Client: An arginine sits in a loop at the binding site of my target, a redoxin family protein from Flavobacteriaceae. How should a nanobody meet it and its neighbors?

The target sequence is: MSIKRIILLVALHIFLVGNAQEKRFTQAALLDTLIDTQGNRVTFASVLKKHEGKPVFIDIWATWCRDCLVAMPQLHELMDDAKKVDFVFISLDRNQDSWRKGIEKYDLGQREHYFSVEGWKSDLFSSIDLDWIPRYMIIGPDGKIELFKAIKLDDIELKRIIDLNHKK

The starting nanobody is: DVQLVESGGGLVQPGGSLRLSCVASGFTFSNYWMGWVRQAPGKGLEWVSEISFDGDTYYADSVKGRFAISRDNAKNTLYLQMNRLKPEDTAVYYCARGEDGFGGKSYAGQGTQVTVSS

In silico complex, binder last:
């Protein structure tokens, strides 16, 4: 059996094990580099670690994204209601100045924000098959992905998971 | 149908100026961020500048202070004023909507060639 076949079988087993068990981010996604509002480079793993023990709502957005901006009033209502959920924003802005101005303009200054260095082609966004924003994800207190994909805040699964976490 | 038509390119000496235009149709121009990307010979696309719905402007470090982006929403037209041009500004310049991205999404126009040579 060739080394090429062994590598393929190992890669397939890793993929199947991940799909047959609790869904979690890949190692490549966890090592992805983001920039925080103070200009520090951090890994996505370190972002998730800060929120260990609490559910985390991830909003992938950009200031140029009209659908993201249209959703802002509903998002603010959700954030006001869901006090037991941490909210983290990851931006696909192409320029940090536009990102920082958007945080202020859309009244998001009290939230946790990151800028994606590699954008659409990043390991994080590739691992989740990102092809549209806004993109919403919910991560459980143990780091398991509870909501893989929603693109609207009135998504039935999103509402169900928020309700469960809100009441706890 | 979304259409973007770039014009205003040409041959210019270093230190010269050019003004690019992009006429848009098929969408509500004022609702979109608009921007410029460029592709130098044998290179990938490089983001150059963007302008928001409200007229806020953003620039790549390589062009900051030399280029000025603007828009006329009444004419559905995006502009790029390019001053103090350098040979490294030589490229095909494309306009695009911000939401279409600058790395492979559709709706880029055919571009306009800018050549800066001494």
């Amino acid at each position: 059996m060739s080394i090429k076949r062994i590598i393929l079988l190992v890669a397939l087993h890793i993929f199947l094990v991940g799909n047959a068990q609790e869904k979690r981010f890949t190692q490549a996604a966890l090592l992805d580099t983001l920039i925080d509002t103070q200009g520090n480079r951090v890994t996505f793993a370190s972002v998730l670690k800060k929120h260990e023990g609490k559910p985390v709502f991830i909003d992938i957005w950009a200031t140029w994204c009209r659908d993201c901006l249209v959703a802002m009033p509903q998002l603010h209502e959700l954030m006001d209601d869901a006090k037991k959920v941490d909210f983290v924003f990851i931006s696909l802005d192409r320029n940090q100045d536009s990102w920082r101005k958007g945080i202020e303009k859309y009244d998001l200054g009290q939230r946790e924000h990151y800028f994606s260095v590699e954008g659409w082609k990043s390991d994080l966004f590739s691992s989740i098959d990102l092809d549209w924003i806004p993109r919403y994800m919910i991560i459980g207190p143990d780091g398991k992905i509870e909501l893989f994909k929603a693109i609207k805040l009135d998504d039935i699964e999103l509402k169900r998971i928020i309700d469960l976490n809100h009441k706890k | 149908d979304v259409q973007l038509v770039e014009s205003g390119g040409g041959l210019v000496q270093p230190g010269g100026s050019l003004r690019l235009s992009c006429v848009a149709s098929g969408f509500t121009f004022s609702n979109y961020w608009m921007g410029w990307v460029r592709q130098a010979p044998g290179k990938g696309l490089e983001w150059v500048s963007e302008i928001s719905f409200d007229g806020d402007t953003y620039y790549a470090d390589s062009v900051k202070g030399r280029f000025a982006i603007s828009r006329d929403n009444a004419k559905n037209t995006l502009y790029l004023q390019m001053n103090r041009l350098k040979p490294e500004d030589t490229a095909v310049y494309y306009c695009a909507r911000g939401e279409d991205g600058f790395g492979g999404k559709s709706y880029a126009g055919q571009g306009t060639q800018v050549t800066v040579s001494s």

Consultant: That is target Arg94, which starts out in contact with the binder's Trp47, Glu50, Gly98 and Phe102. Numbering runs sequentially along each chain, with no antibody scheme. All structures and binding effects here are computed by a model rather than measured.

Client: The first trial mutates the binder with p.Trp33Asn/p.Phe102Gly. Trp33 lies against target Thr63, Trp64 and Ser98 and hydrogen-bonds to the Thr63 backbone, while Phe102 rests on Arg94.

Consultant: The pair ranks worse, so the start remains the baseline, the design to beat. The model cannot place this variant reliably. Two aromatic rings go at once, and this trial alone cannot say which loss matters.

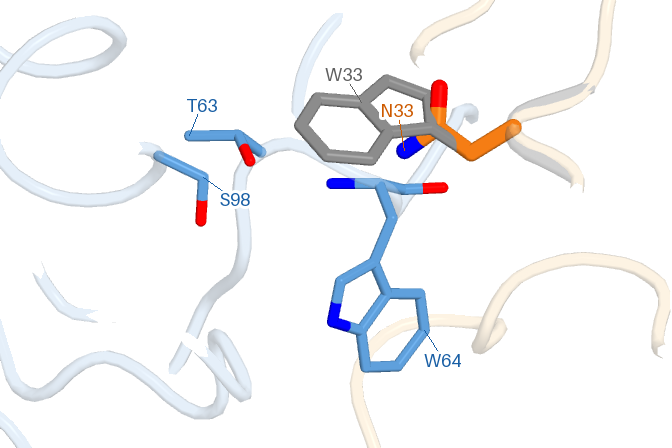
Binder p.Trp33Asn is laid onto the earlier pose, with the old side chain gray, the new one orange, and target Thr63, Trp64 and Ser98 blue. Dashes in these pictures mark polar contacts in a single prediction; the text goes by what most predictions agree on, which may be fewer bonds.

Client: What about p.Phe102Gly alone, taking that ring off target Arg94?

Consultant: Computed binding goes up, and this becomes the baseline. Gly102 only grazes target Trp120, Asp131 and Trp132, but the binder shifts. Its Phe53 gains target Trp64 and Arg66, and its Asp56 pairs with Lys105, while some contacts with Asn95 and Arg94 lapse. Removing bulk may let it settle better. This also points to p.Trp33Asn as the earlier liability.

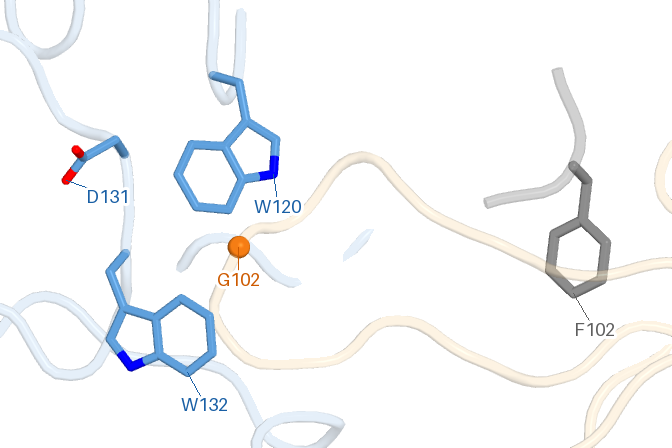
Binder p.Phe102Gly is shown by target Trp120, Asp131 and Trp132, with the old binder laid onto the new pose.

Client: Binder Asp54 touches target Lys105 and forms a salt bridge with it. What does p.Asp54Glu do?

Consultant: Predicted affinity is about level, and Asp54 stays. Glutamate keeps the bridge, probably because the flexible lysine can meet an acid of either length.

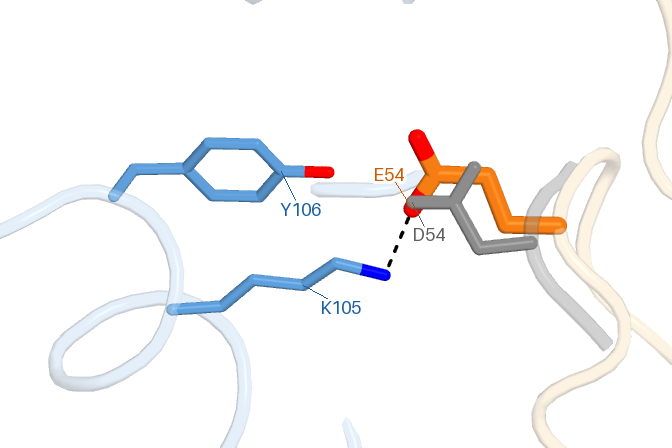
Binder p.Asp54Glu appears with target Lys105 and Tyr106.

Client: And p.Trp33Tyr, changing the ring that lies on target Thr63, Trp64 and Ser98?

Consultant: It ranks far worse and is dropped. No dependable pose emerges, but I infer that tyrosine cannot reproduce the indole's broad face and its hydrogen bond to the Thr63 backbone.

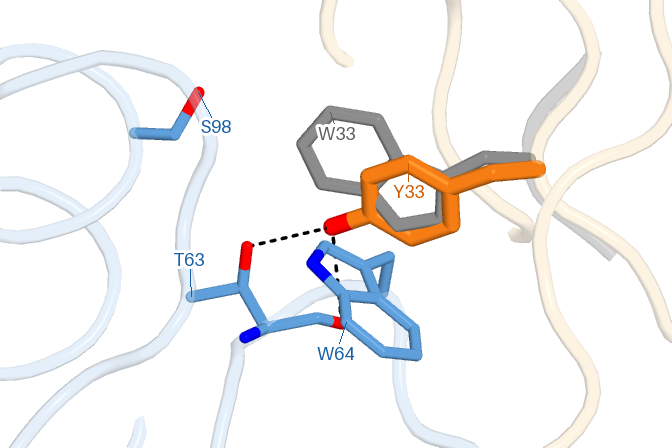
Binder p.Trp33Tyr is drawn beside target Thr63, Trp64 and Ser98.

Client: How does p.Trp33Leu fare against those same three residues?

Consultant: Predicted affinity falls, and the placement is again uncertain. With asparagine, tyrosine and leucine all disfavored, this patch seems to need tryptophan's particular shape, beyond a merely aromatic or hydrophobic group. Trp33 stays.

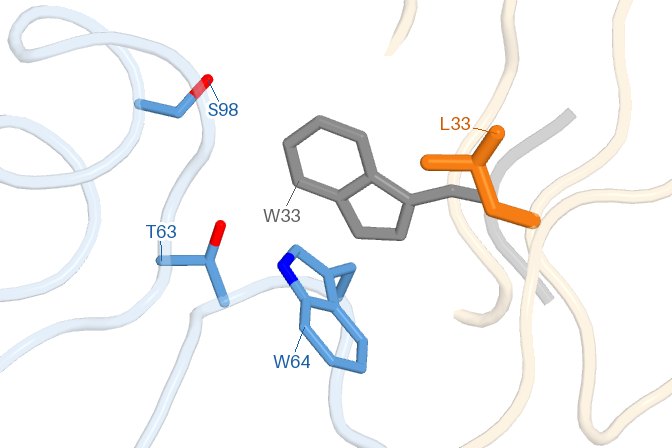
Target Thr63, Trp64 and Ser98 are shown with binder p.Trp33Leu.

Client: Binder Glu50 makes a salt bridge with target Arg94. What happens with p.Glu50Trp?

Consultant: Computed binding goes down sharply, so Glu50 is kept. There is no trustworthy pose to inspect. Tryptophan can stack on arginine, but here it removes a complementary charge and probably crowds the site.

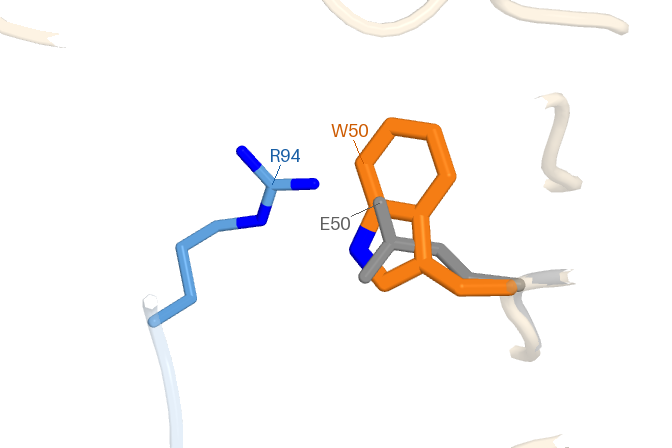
Binder p.Glu50Trp is laid onto the earlier pose beside target Arg94.

Client: Binder Tyr58 lies across target Asp97, Ser98 and Lys101. How about p.Tyr58Asp?

Consultant: The calculation strongly disfavors it, and the baseline holds. The binding geometry is unresolved. Aspartate would give up the ring's coverage of this helix and might repel Asp97, even with a lysine nearby.

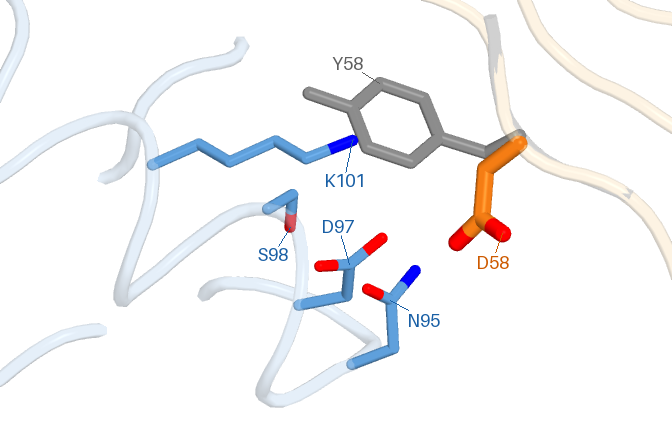
Binder p.Tyr58Asp is laid onto the earlier pose near target Asn95, Asp97, Ser98 and Lys101.

Client: Next is p.Asn31Gly/p.Gly101Ala. Binder Asn31 touches target Arg66, and Gly101 shares a backbone-to-backbone hydrogen bond with target Ile133.

Consultant: Predicted affinity rises, and both mutations enter the baseline. Gly31 hydrogen-bonds to Arg66 through its backbone, while Ala101 just brushes Arg94. Binder Tyr32 now leans on Arg66 and Gly98 regains its bond to Arg94, though some packing on target Trp64 and Trp132 goes. The loops may fit the two arginines better, but neither mutation can take the credit alone.

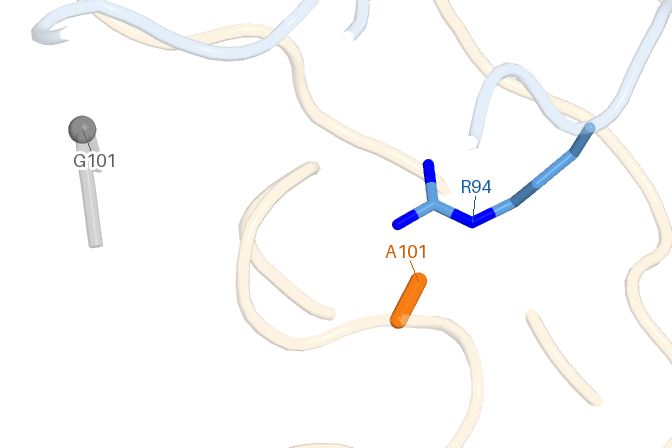
Binder p.Gly101Ala is shown by target Arg94, with the old binder laid onto the new pose.

Client: Binder Gly103 has no consistent contact with the target. What comes of p.Gly103Pro?

Consultant: It ranks better and is carried forward. Pro103 sits against target Trp120. Proline rings pack well on aromatic faces, and this one may also steady a glycine-rich loop.

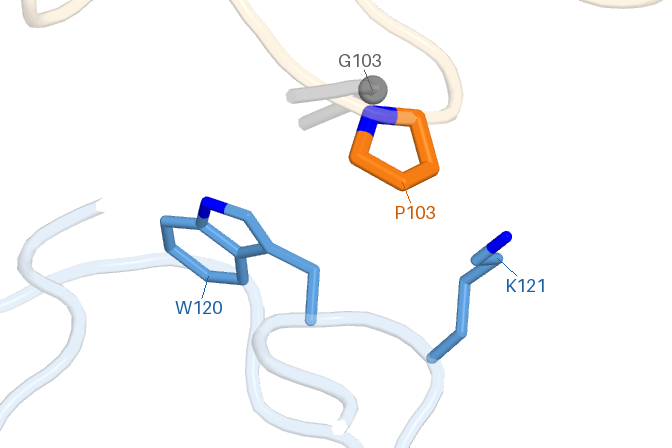
Binder p.Gly103Pro appears with target Trp120 and Lys121.

Client: Consider p.Tyr32Asp/p.Phe53Tyr. Binder Tyr32 rests on target Arg66, and Phe53 on target Leu69.

Consultant: Predicted affinity falls steeply, and neither is kept. Asp32 forms a salt bridge with Arg66 and Tyr53 hydrogen-bonds to target Tyr106, but the old packing is gone. So are the hydrogen bonds from binder Trp33 to Thr63 and from the Ala101 backbone to Arg94. The new polar links apparently fail to repay those losses, though the blame cannot be divided.

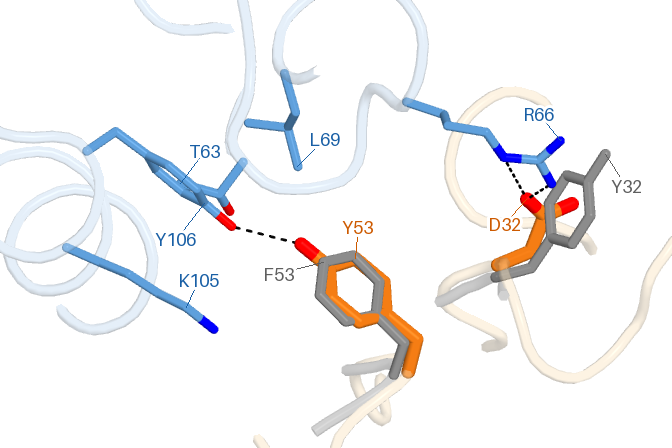
Binder p.Tyr32Asp/p.Phe53Tyr is drawn with target Thr63, Arg66, Leu69, Lys105 and Tyr106.

Client: Binder Gly98 hydrogen-bonds to target Arg94 through its backbone. What if p.Gly98Gln adds a side chain?

Consultant: That trial ranks far worse, leaving glycine in place. Gln98 keeps the bond and adds packing on target Trp64, so the contacts do not explain the result. Perhaps the loop needs glycine's small size or backbone freedom.

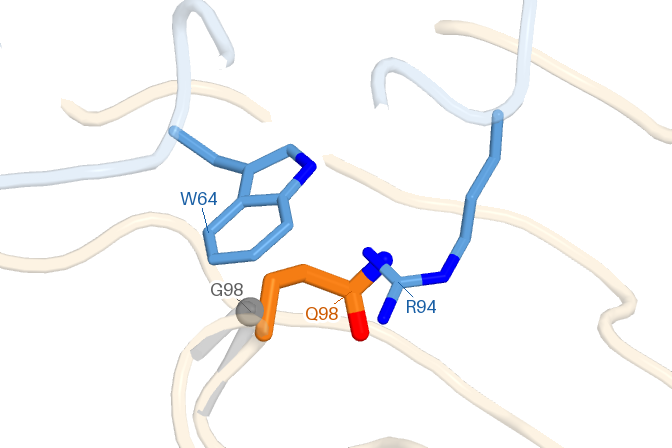
Binder p.Gly98Gln is shown near target Trp64 and Arg94.

Client: Binder Tyr58 now covers target Asn95 as well as Asp97, Ser98 and Lys101. How does p.Tyr58His do?

Consultant: Computed binding goes down a long way, and Tyr58 stays. His58 hydrogen-bonds to Asn95 and Ser98 but packs only against Asn95. Binder Trp33 also loses Ser98, and Ala101 its bond to Arg94. Broad coverage seems worth more here than added hydrogen bonds.

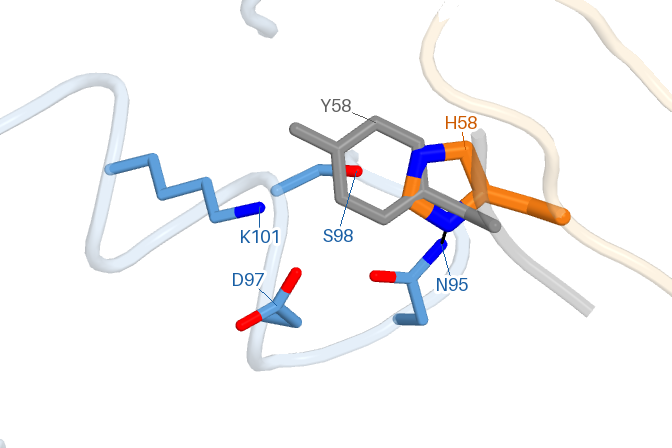
Target Asn95, Asp97, Ser98 and Lys101 appear with binder p.Tyr58His.

Client: And p.Ala101Glu, where the binder's alanine offers target Arg94 a backbone hydrogen bond?

Consultant: The calculation favors it, making it the baseline. Glu101 lies along Arg94, forms a salt bridge with it, and hydrogen-bonds through its backbone to target Trp120. The arginine now has a second acidic partner alongside binder Glu50, which plausibly accounts for the gain.

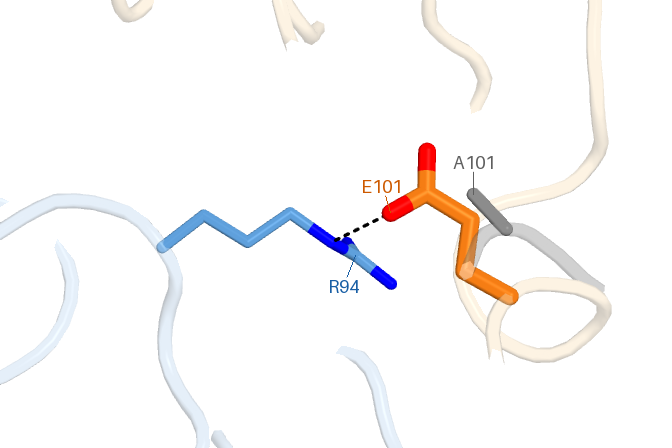
Binder p.Ala101Glu is drawn beside target Arg94.

Client: Binder Phe53 sits on target Leu69. What does p.Phe53Leu give?

Consultant: Predicted affinity falls, so phenylalanine remains. Leu53 makes no lasting contact with the target. It is still hydrophobic, but probably too short to reach Leu69.

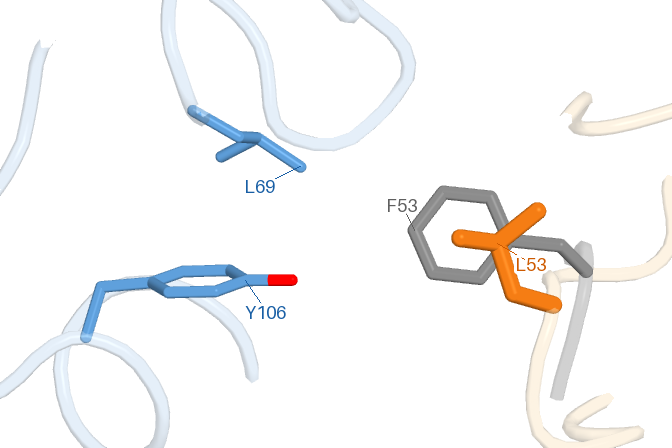
Binder p.Phe53Leu appears with target Leu69 and Tyr106.

Client: With p.Glu50Asp/p.Gly98Phe, both old residues hold target Arg94, one by a salt bridge and one through its backbone. What follows?

Consultant: The pair is heavily disfavored by the calculation and set aside. Asp50 still bridges to Arg94 and Phe98 packs against it, but the binder moves. It gains salt bridges to target Lys105 and Asp97, while its Tyr32, Trp47 and Tyr58 lose Arg66, Arg94 and Asn95, respectively. The shorter acid, the added bulk or both could be forcing a poorer fit.

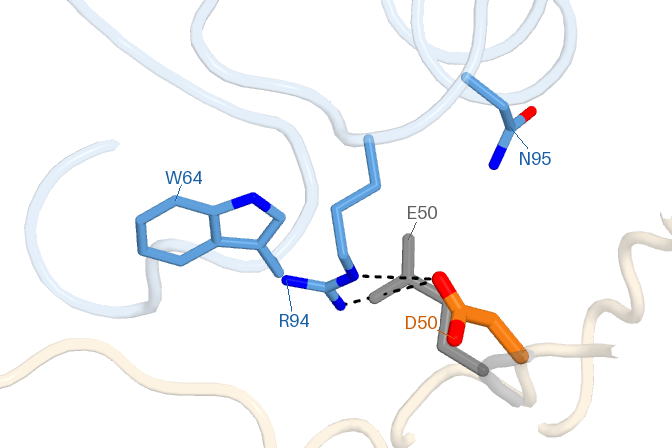
Binder p.Glu50Asp is shown with target Trp64, Arg94 and Asn95.

Client: What about p.Tyr58Lys, replacing the ring over target Asn95, Asp97, Ser98 and Lys101?

Consultant: It ranks much worse and is not adopted. The model settles on no clear pose. An acid, a base and a smaller ring all do badly here, suggesting that tyrosine's wide, flat surface matters more than charge.

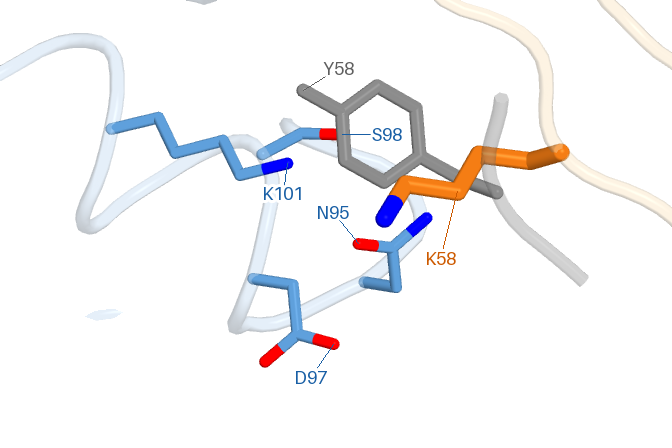
Binder p.Tyr58Lys is drawn near target Asn95, Asp97, Ser98 and Lys101.

Client: Binder Gly102 only skims target Trp120. How does p.Gly102Trp compare?

Consultant: Computed binding goes down, and glycine is retained. Trp102 rests on target Arg94, as the original phenylalanine does. Both rings rank below glycine, so that contact may come at a cost to how the loop sits.

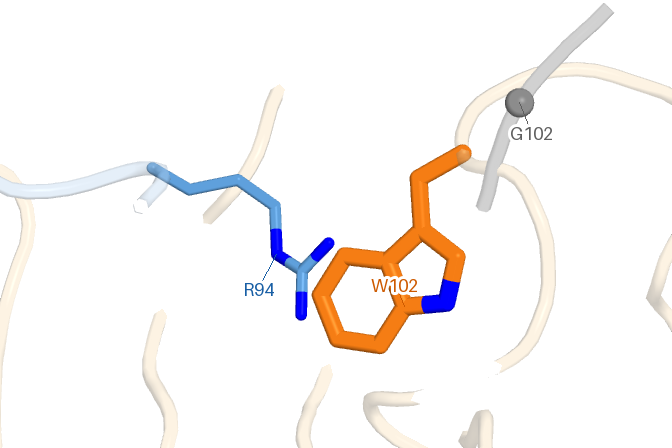
Binder p.Gly102Trp is shown by target Arg94, with the old binder laid onto the new pose.

Client: Binder Glu101 has its packing and salt bridge with target Arg94, plus the backbone bond to Trp120. What of p.Glu101Pro?

Consultant: Predicted affinity falls by a wide margin, so Glu101 stays. Pro101 instead touches target Trp132 and Ile133, with a backbone hydrogen bond to the latter. Binder Tyr32 loses Arg66, and Tyr59 its backbone bond to Asn95. Removing the charge while constraining the backbone likely draws this part of the loop away from Arg94.

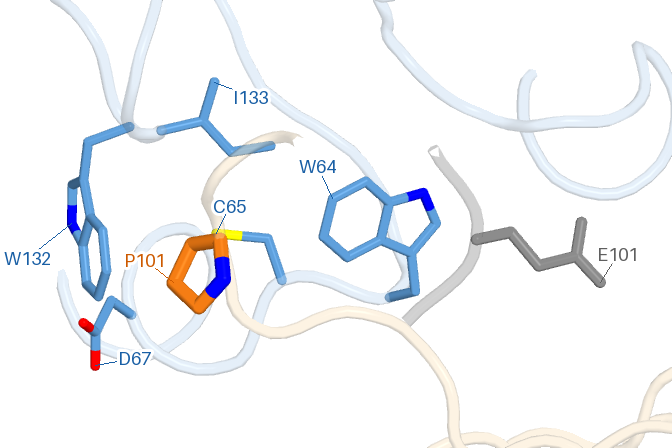
Binder p.Glu101Pro is shown with target Trp64, Cys65, Asp67, Trp132 and Ile133, with the old binder laid onto the new pose.

Client: Which design ranks best overall?

Consultant: The one carrying p.Asn31Gly/p.Gly101Glu/p.Phe102Gly/p.Gly103Pro. It ranks far better than the start, and its interface is predicted with confidence.

Its sequence is: DVQLVESGGGLVQPGGSLRLSCVASGFTFSGYWMGWVRQAPGKGLEWVSEISFDGDTYYADSVKGRFAISRDNAKNTLYLQMNRLKPEDTAVYYCARGEDEGPGKSYAGQGTQVTVSS

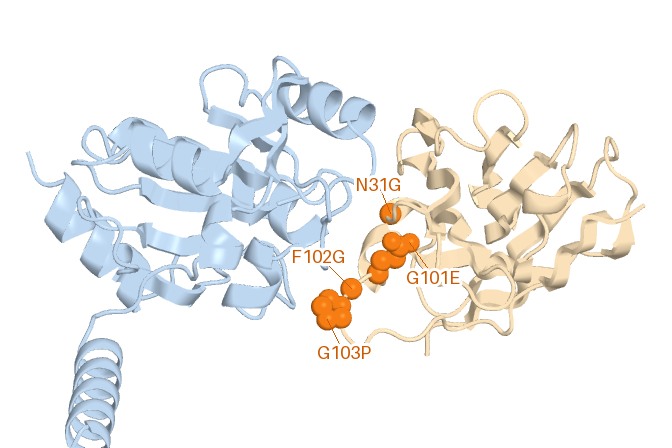
The whole final complex has the target pale blue and the binder pale orange, with side chains that differ from the start as orange spheres.

Client: So what does this target want from a binder?

Consultant: The predictions favor surrounding target Arg94 with glutamates at binder positions 50 and 101, packing from Trp47, and the backbone of Gly98. They also favor particular aromatics on the binder: Trp33 on target Thr63, Trp64 and Ser98, Tyr58 across Asn95, Asp97, Ser98 and Lys101, and Phe53 reaching Leu69. Binder Tyr32 meets target Arg66, though neither its contribution nor that of Gly31 is isolated. Proline at binder position 103 suits target Trp120, and either acid at 54 serves target Lys105.

They disfavor shrinking the rings at binder positions 33, 53 and 58, adding bulk at 98 or 102, and replacing Glu50 with tryptophan or Glu101 with proline. An extra hydrogen bond or salt bridge is no assurance of higher predicted affinity, especially when it displaces existing aromatic packing.